Side-chain preferences of a minibinder against a RelE/ParE family toxin

A tryptophan, the largest of the aromatic residues, sits on a strand of the target, a type II toxin-antitoxin system RelE/ParE family toxin, in a site built mostly from strands and loops. Variants of a 73-residue helical minibinder are ranked here against this target, each made from the running best and compared with it. All structures and effects on binding are computational predictions, not measurements.

Target sequence: MTRRGDEVPRPRPWSVRAADRSAGDGWDKLTAQYPEAADRAWVAITSDPRRTDGRQHRLKGQLGSVTVAAEEIEHWQFEVLSGGRLWYGIDDANRTIWITAATIGHPSQTDIGRRRKR

Starting binder sequence: QKSVKEQQEEVIREFEEVLKKNPHLRKTEGNVKEQVKAAVLDQGVSVEEYLKMSDEELLQKMKEALEKLKAKQ

Structure prediction before any mutation:
Amino acid sequence: MTRRGDEVPRPRPWSVRAADRSAGDGWDKLTAQYPEAADRAWVAITSDPRRTDGRQHRLKGQLGSVTVAAEEIEHWQFEVLSGGRLWYGIDDANRTIWITAATIGHPSQTDIGRRRKR
Amino acid sequence: QKSVKEQQEEVIREFEEVLKKNPHLRKTEGNVKEQVKAAVLDQGVSVEEYLKMSDEELLQKMKEALEKLKAKQ
């Protein structure tokens, strides 16, 4: 029974987990350097992991599948900042998003300003 | 006689073999498929172009990415 002051849980949450140590290292680097961008990506992916747009899509061909824990699942990517990528697998059976890799991009010219480069 | 899918699998496997022998060339922390995808896009392929590629076009871009990786060994 939920009591006053208790957290009210999301009823059907996606879990987000690292598929292996290397993926976890990539996620840790992203969150350490760009925590707000990592948060936005986490929210966007868990809100609709199958959204297809200019930021988010499934990989094509043999790149569009990945094996995690002996399960072959869909393999997707999400653009984080300009040029950074977060790759993930969608495990519907366990309602889990498996982070399979992350690379850090860099802020766009607008994000970091001109830095007085003329 | 190899299908396009089988050829893509071979390119991915060759990518992995090169990266095992040359760890300094690894750019992604995770599955090799992520680096293969990134290498295809690094050839100047937009996300829109990537999504519209046929399996044969993707294979060709993957082979080109592999050859570039091998040149860095």

Round 1 combines Glu34→Asp in helix 2 with Leu58→Lys in helix 4, and the variant underperforms the starting design in silico. Neither design can be placed reliably on the target, so contacts offer no explanation. The start remains the running best.

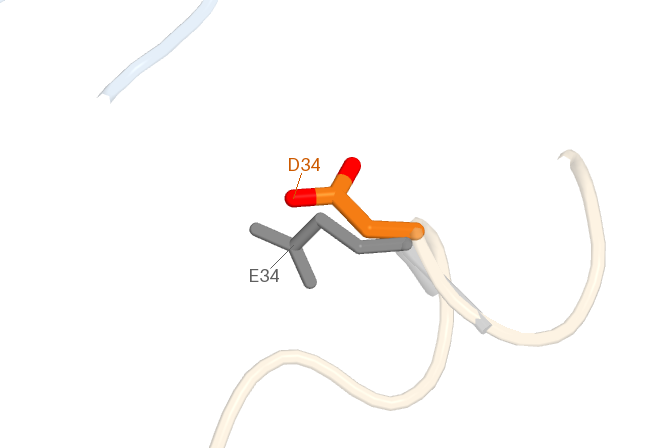
Glu34→Asp, with the old binder laid onto the new pose, the old side chain gray and the new one orange; target residues, blue in close-ups, are too distant to appear here. In every panel, a dashed line is a polar contact in that particular model; the text goes by what most predictions agree on, which may be fewer bonds.

Round 2 makes Leu41→Met in helix 2, and the modelled interface improves greatly. The binder now takes a defined position, with Met41 against target Arg118. The flexible, unbranched methionine may fit where leucine does not, although this contact hardly explains so large a change. Met41 is carried forward.

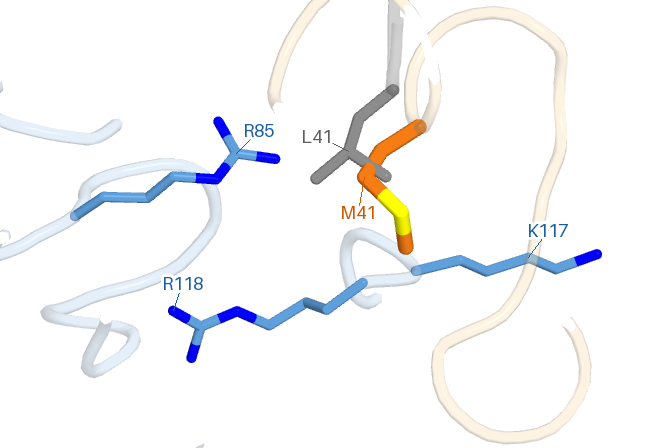
Leu41→Met, with target Arg85, Lys117 and Arg118.

With Leu51→Val in helix 3, the round 3 variant is predicted to bind more weakly. Both residues rest on target Thr52 and His57 and form a backbone hydrogen bond to target Lys60. The shorter valine perhaps fills the space less well or, being beta-branched, suits the helix less. Leu51 stays.

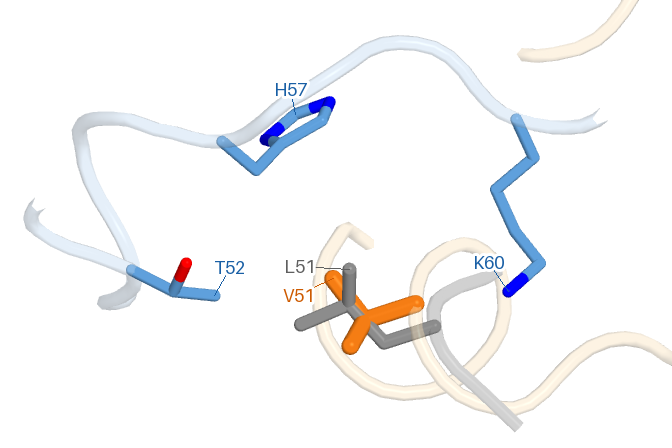
Leu51→Val, with target Thr52, His57 and Lys60.

Round 4 introduces Thr28→Val in the loop before helix 2 and outperforms the running best in silico. Threonine has no persistent partner, whereas valine lies against target Trp87 and Thr103. Exchanging a hydroxyl for a methyl keeps the shape and plausibly suits the nonpolar indole surface. Binder Met41 loses its contact with target Arg118, but remains in the new running best alongside Val28.

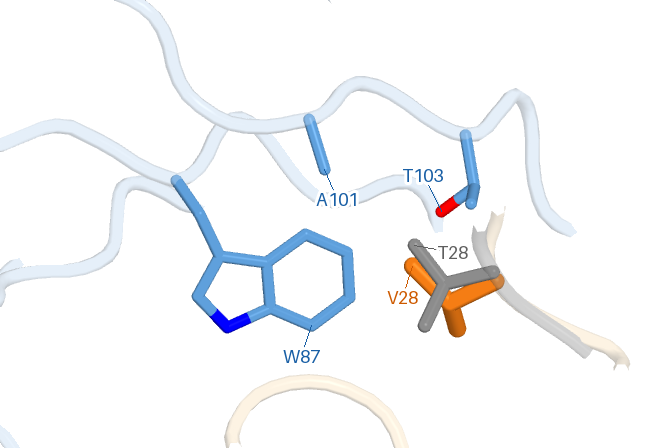
Thr28→Val, with target Trp87, Ala101 and Thr103.

In round 5, Glu9→His in helix 1 leaves predicted binding about the same. Glutamate packs against target Gln62 and histidine only grazes it, suggesting that this contact contributes little. The mutation is not kept.

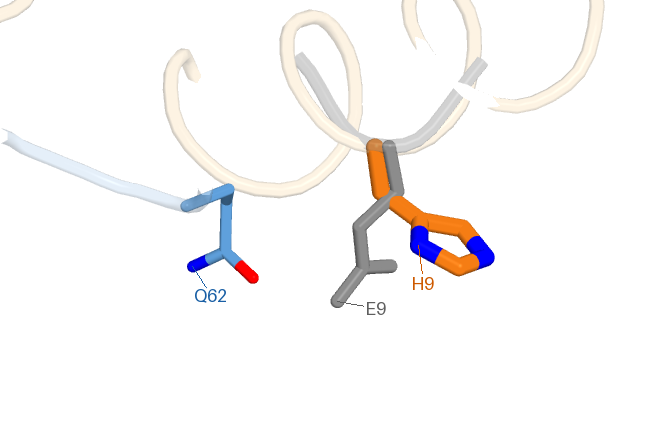
Glu9→His, with target Gln62.

Round 6 pairs Val28→Met in the loop with Asp42→Ser in helix 2, and the modelled interface deteriorates sharply. Met28 gives up valine's packing on target Trp87 and Thr103, while neither residue at binder position 42 makes a consistent contact. Elsewhere, binder Lys5 leaves target Gln62, and binder Glu34 loses its hydrogen bond to target His75. Binder Lys37 parts from target His57 and lies near the like-charged target Arg85. The disturbance is widespread and cannot be assigned to either mutation; both are dropped.

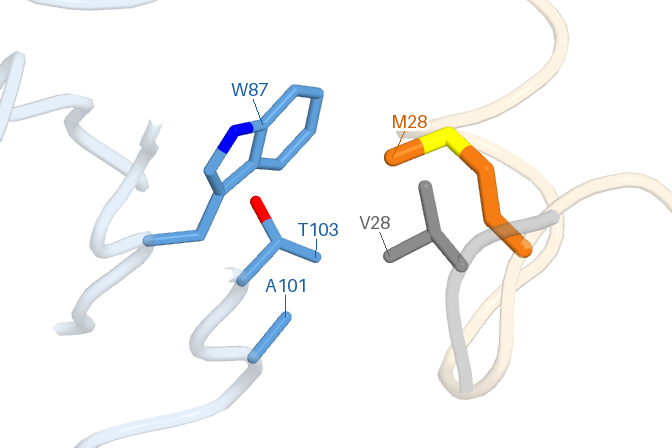
Val28→Met, with target Trp87, Ala101 and Thr103.

Round 7 brings Asn31→Phe in the same loop and Glu34→Thr in helix 2, giving a variant predicted to bind far more weakly. Asn31 touches only target Val66, whereas phenylalanine also reaches target Ala19, Asp20, Val68 and Thr100, with a main-chain hydrogen bond to the last. Thr34 still meets target Trp87 and Ala101 but lacks glutamate's hydrogen bonds to target His75 and Thr100. Binder Glu29 gains a salt bridge to target Lys29, and binder Met53 loses its backbone hydrogen bond to target Lys60. The added contacts may not repay the lost polar bonds, though the mutations are not tested apart. Neither is retained.

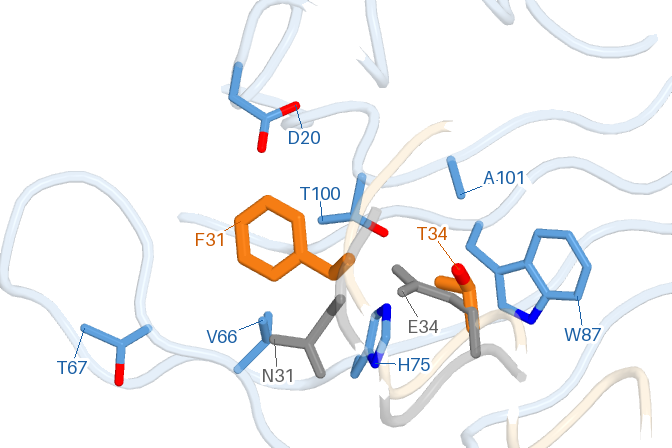
Asn31→Phe and Glu34→Thr, with target Asp20, Val66, His75, Trp87 and Thr100 among the residues drawn.

Leu58→Thr in helix 4, in round 8, performs on a par with the running best in silico. Threonine keeps little of leucine's packing on target Lys60. Binder Met53 and Met62 gain packing on target Lys60 and Leu63, respectively, while binder Lys37 loses packing on target Leu63 and Gln77. These shifts may cancel, and Leu58 stays.

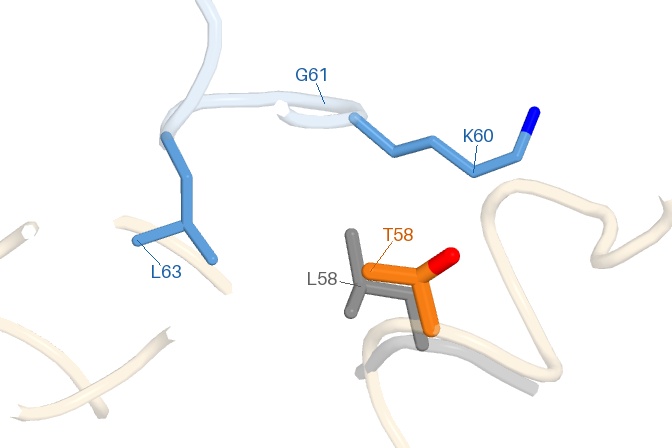
Leu58→Thr, with target Lys60, Gly61 and Leu63.

Round 9 joins Glu29→Asp in the loop to Lys37→Gln in helix 2, and the modelled interface improves. Either acid at position 29 only brushes target Ser22, Thr100 and Ala101. Gln37 keeps lysine's packing on target Leu59 and hydrogen bond to target Gln77, but sheds the contacts with target His57 and Leu63. A neutral amide may be easier to accommodate than a positive charge in a site containing target Arg85, although neither mutation is isolated. Both enter the running best.

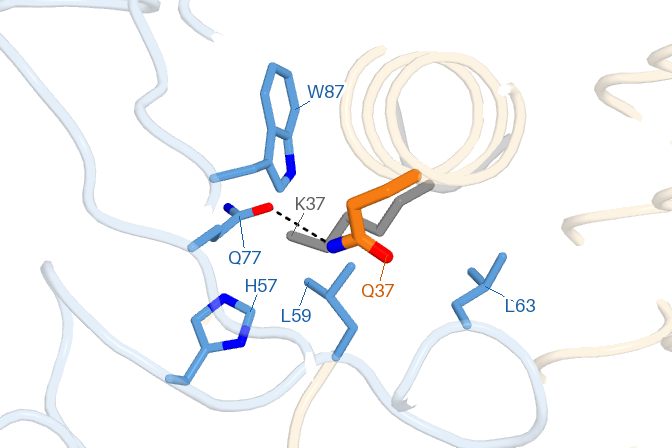
Lys37→Gln, with target His57, Leu59, Leu63, Gln77 and Trp87.

Round 10 makes Lys5→Leu in helix 1, with no appreciable change in predicted binding. Leucine preserves the contact with target Gln62 and adds target Gly61, apparently to little effect. Lys5 is retained.

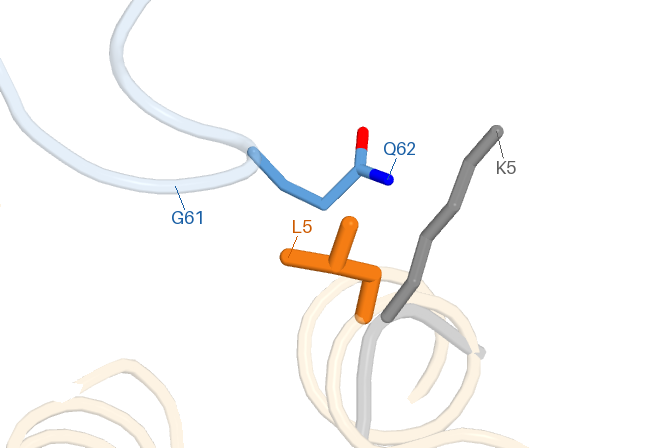
Lys5→Leu, with target Gly61 and Gln62.

After the loop mutation Gly30→Leu in round 11, the modelled interface is about as good as before. Glycine skims target Ser22, Thr100 and Ala101, whereas leucine settles against target Trp87. Meanwhile, binder Val28 leaves target Trp87 and Thr103, and binder Asn31 leaves target Val66. One nonpolar side chain seems simply to replace another at the tryptophan. Gly30 stays.

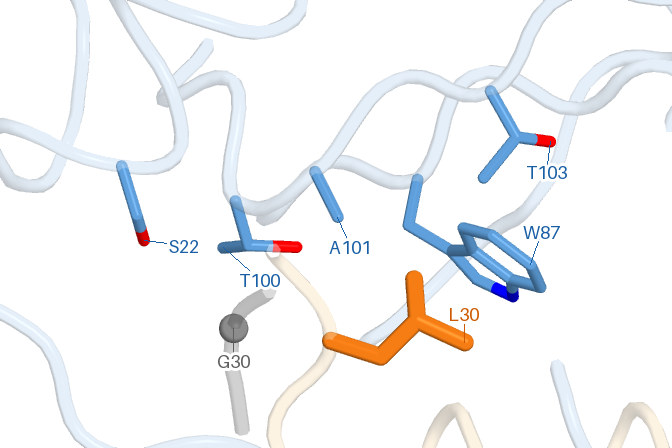
Gly30→Leu, with target Ser22, Trp87, Thr100, Ala101 and Thr103.

The round 12 variant, with Val28→Lys in the loop and Lys33→Ser in helix 2, underperforms in silico. Lys28 contacts target Ala101 in place of Trp87 and Thr103. Lys33 lies along target Leu63 and hydrogen-bonds to the backbone of target Gln62 and Ser65, but the short serine scarcely reaches target Leu63 and His75. Either loss could be responsible, and the pair is discarded.

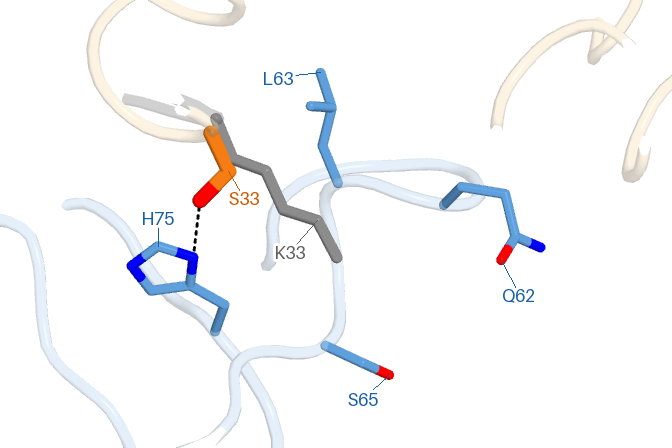
Lys33→Ser, with target Gln62, Leu63, Ser65 and His75.

In round 13, Lys5→Tyr in helix 1 leaves predicted binding essentially level. Like leucine, tyrosine adds target Gly61 to the existing contact with target Gln62. Charged, aliphatic and aromatic side chains thus appear interchangeable here, and the running best keeps lysine.

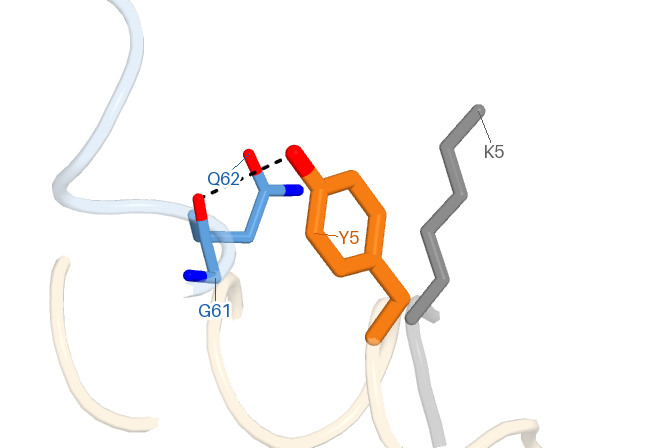
Lys5→Tyr, with target Gly61 and Gln62.

Round 14 combines Val28→Leu in the loop with Tyr50→His in helix 3, and the modelled interface deteriorates. Leu28 holds target Trp87 but not Thr103. His50 still meets target His57 and Lys60, yet lacks tyrosine's packing on target Leu59 and its hydrogen bond to the target Lys60 backbone, probably because the smaller ring falls short. Binder Gln37 gains contact with target Leu63. Either mutation may account for the decline, and neither is kept.

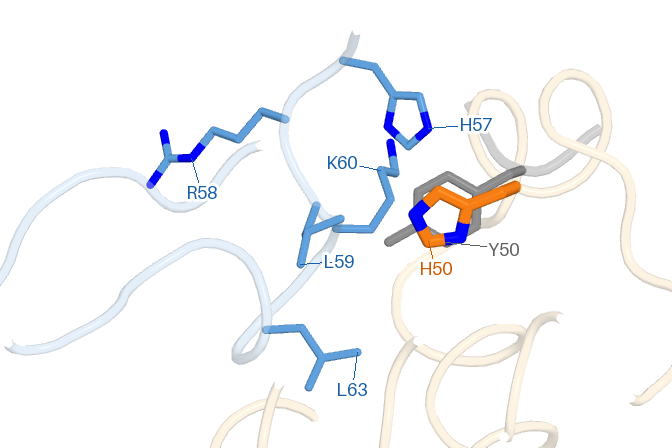
Tyr50→His, with target His57, Arg58, Leu59, Lys60 and Leu63.

Round 15 places Lys33→Asp and Ala38→Leu in helix 2, and the variant is predicted to bind more weakly. Asp33 still touches target Leu63, but its carboxylate cannot donate lysine's hydrogen bonds to the backbone of target Gln62 and Ser65. Leu38 adds target Arg85 to alanine's contact with target Trp87, while binder Asn31 loses target Val66. The result is consistent with a role for the Lys33 hydrogen bonds, though the bulk of leucine could also matter. Both mutations are dropped.

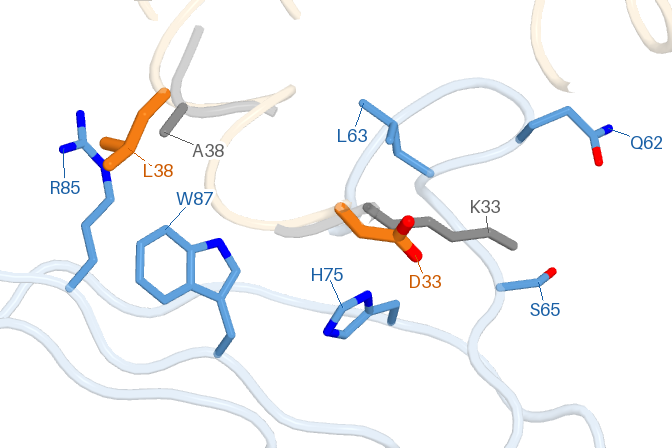
Lys33→Asp and Ala38→Leu, with target Gln62, Leu63, Ser65, His75, Arg85 and Trp87.

Glu9→Thr in helix 1, in round 16, roughly matches the running best in silico. Like histidine, threonine retains only a glancing contact with target Gln62, again suggesting that glutamate's packing there is dispensable. Glu9 stays.

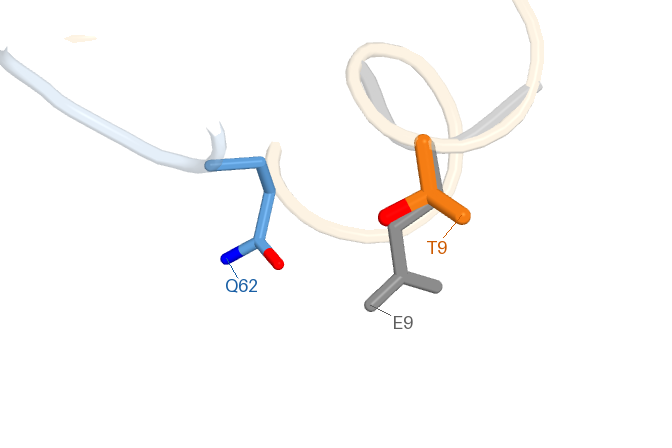
Glu9→Thr, with target Gln62.

The best design overall carries Thr28→Val, Glu29→Asp, Lys37→Gln and Leu41→Met. It far outperforms the start in silico, and its interface is predicted with confidence.

Final binder sequence: QKSVKEQQEEVIREFEEVLKKNPHLRKVDGNVKEQVQAAVMDQGVSVEEYLKMSDEELLQKMKEALEKLKAKQ

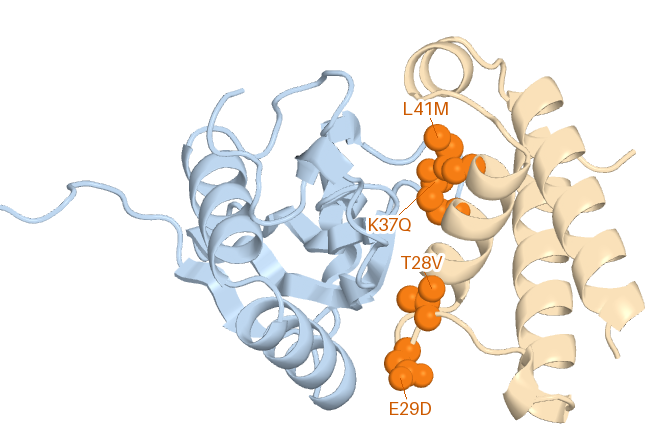
The final complex, with the target pale blue, the binder pale orange and the side chains that differ from the start as orange spheres.

Against this target, the predictions favor nonpolar cover for target Trp87, supplied by a compact valine at binder position 28 together with Ala38. Along binder helix 2, they favor methionine over leucine at 41, although it has no lasting contact in the final model, and long polar side chains at 33, 34 and 37. Binder Lys33 bonds to the target backbone at Gln62 and Ser65, binder Glu34 to target His75 and Thr100, and the neutral binder Gln37 to target Gln77. Binder Asp42 adds a salt bridge to target Arg85 in the final model. In helix 3, the large binder side chains Tyr50 and Leu51 are preferred around target His57. The preferences at binder positions 33, 34, 37 and 50 rest on paired mutations and are less certain.

Binder positions 5, 9, 30 and 58 tolerate the replacements tried, without predicted gain. The predictions disfavor shortening binder Leu51, as well as the combinations that shorten Lys33, Glu34 or Tyr50 or put a longer side chain at position 28. In these models, extra packing does not rescue a variant that gives up the hydrogen bonds of binder Lys33, Glu34 or Tyr50.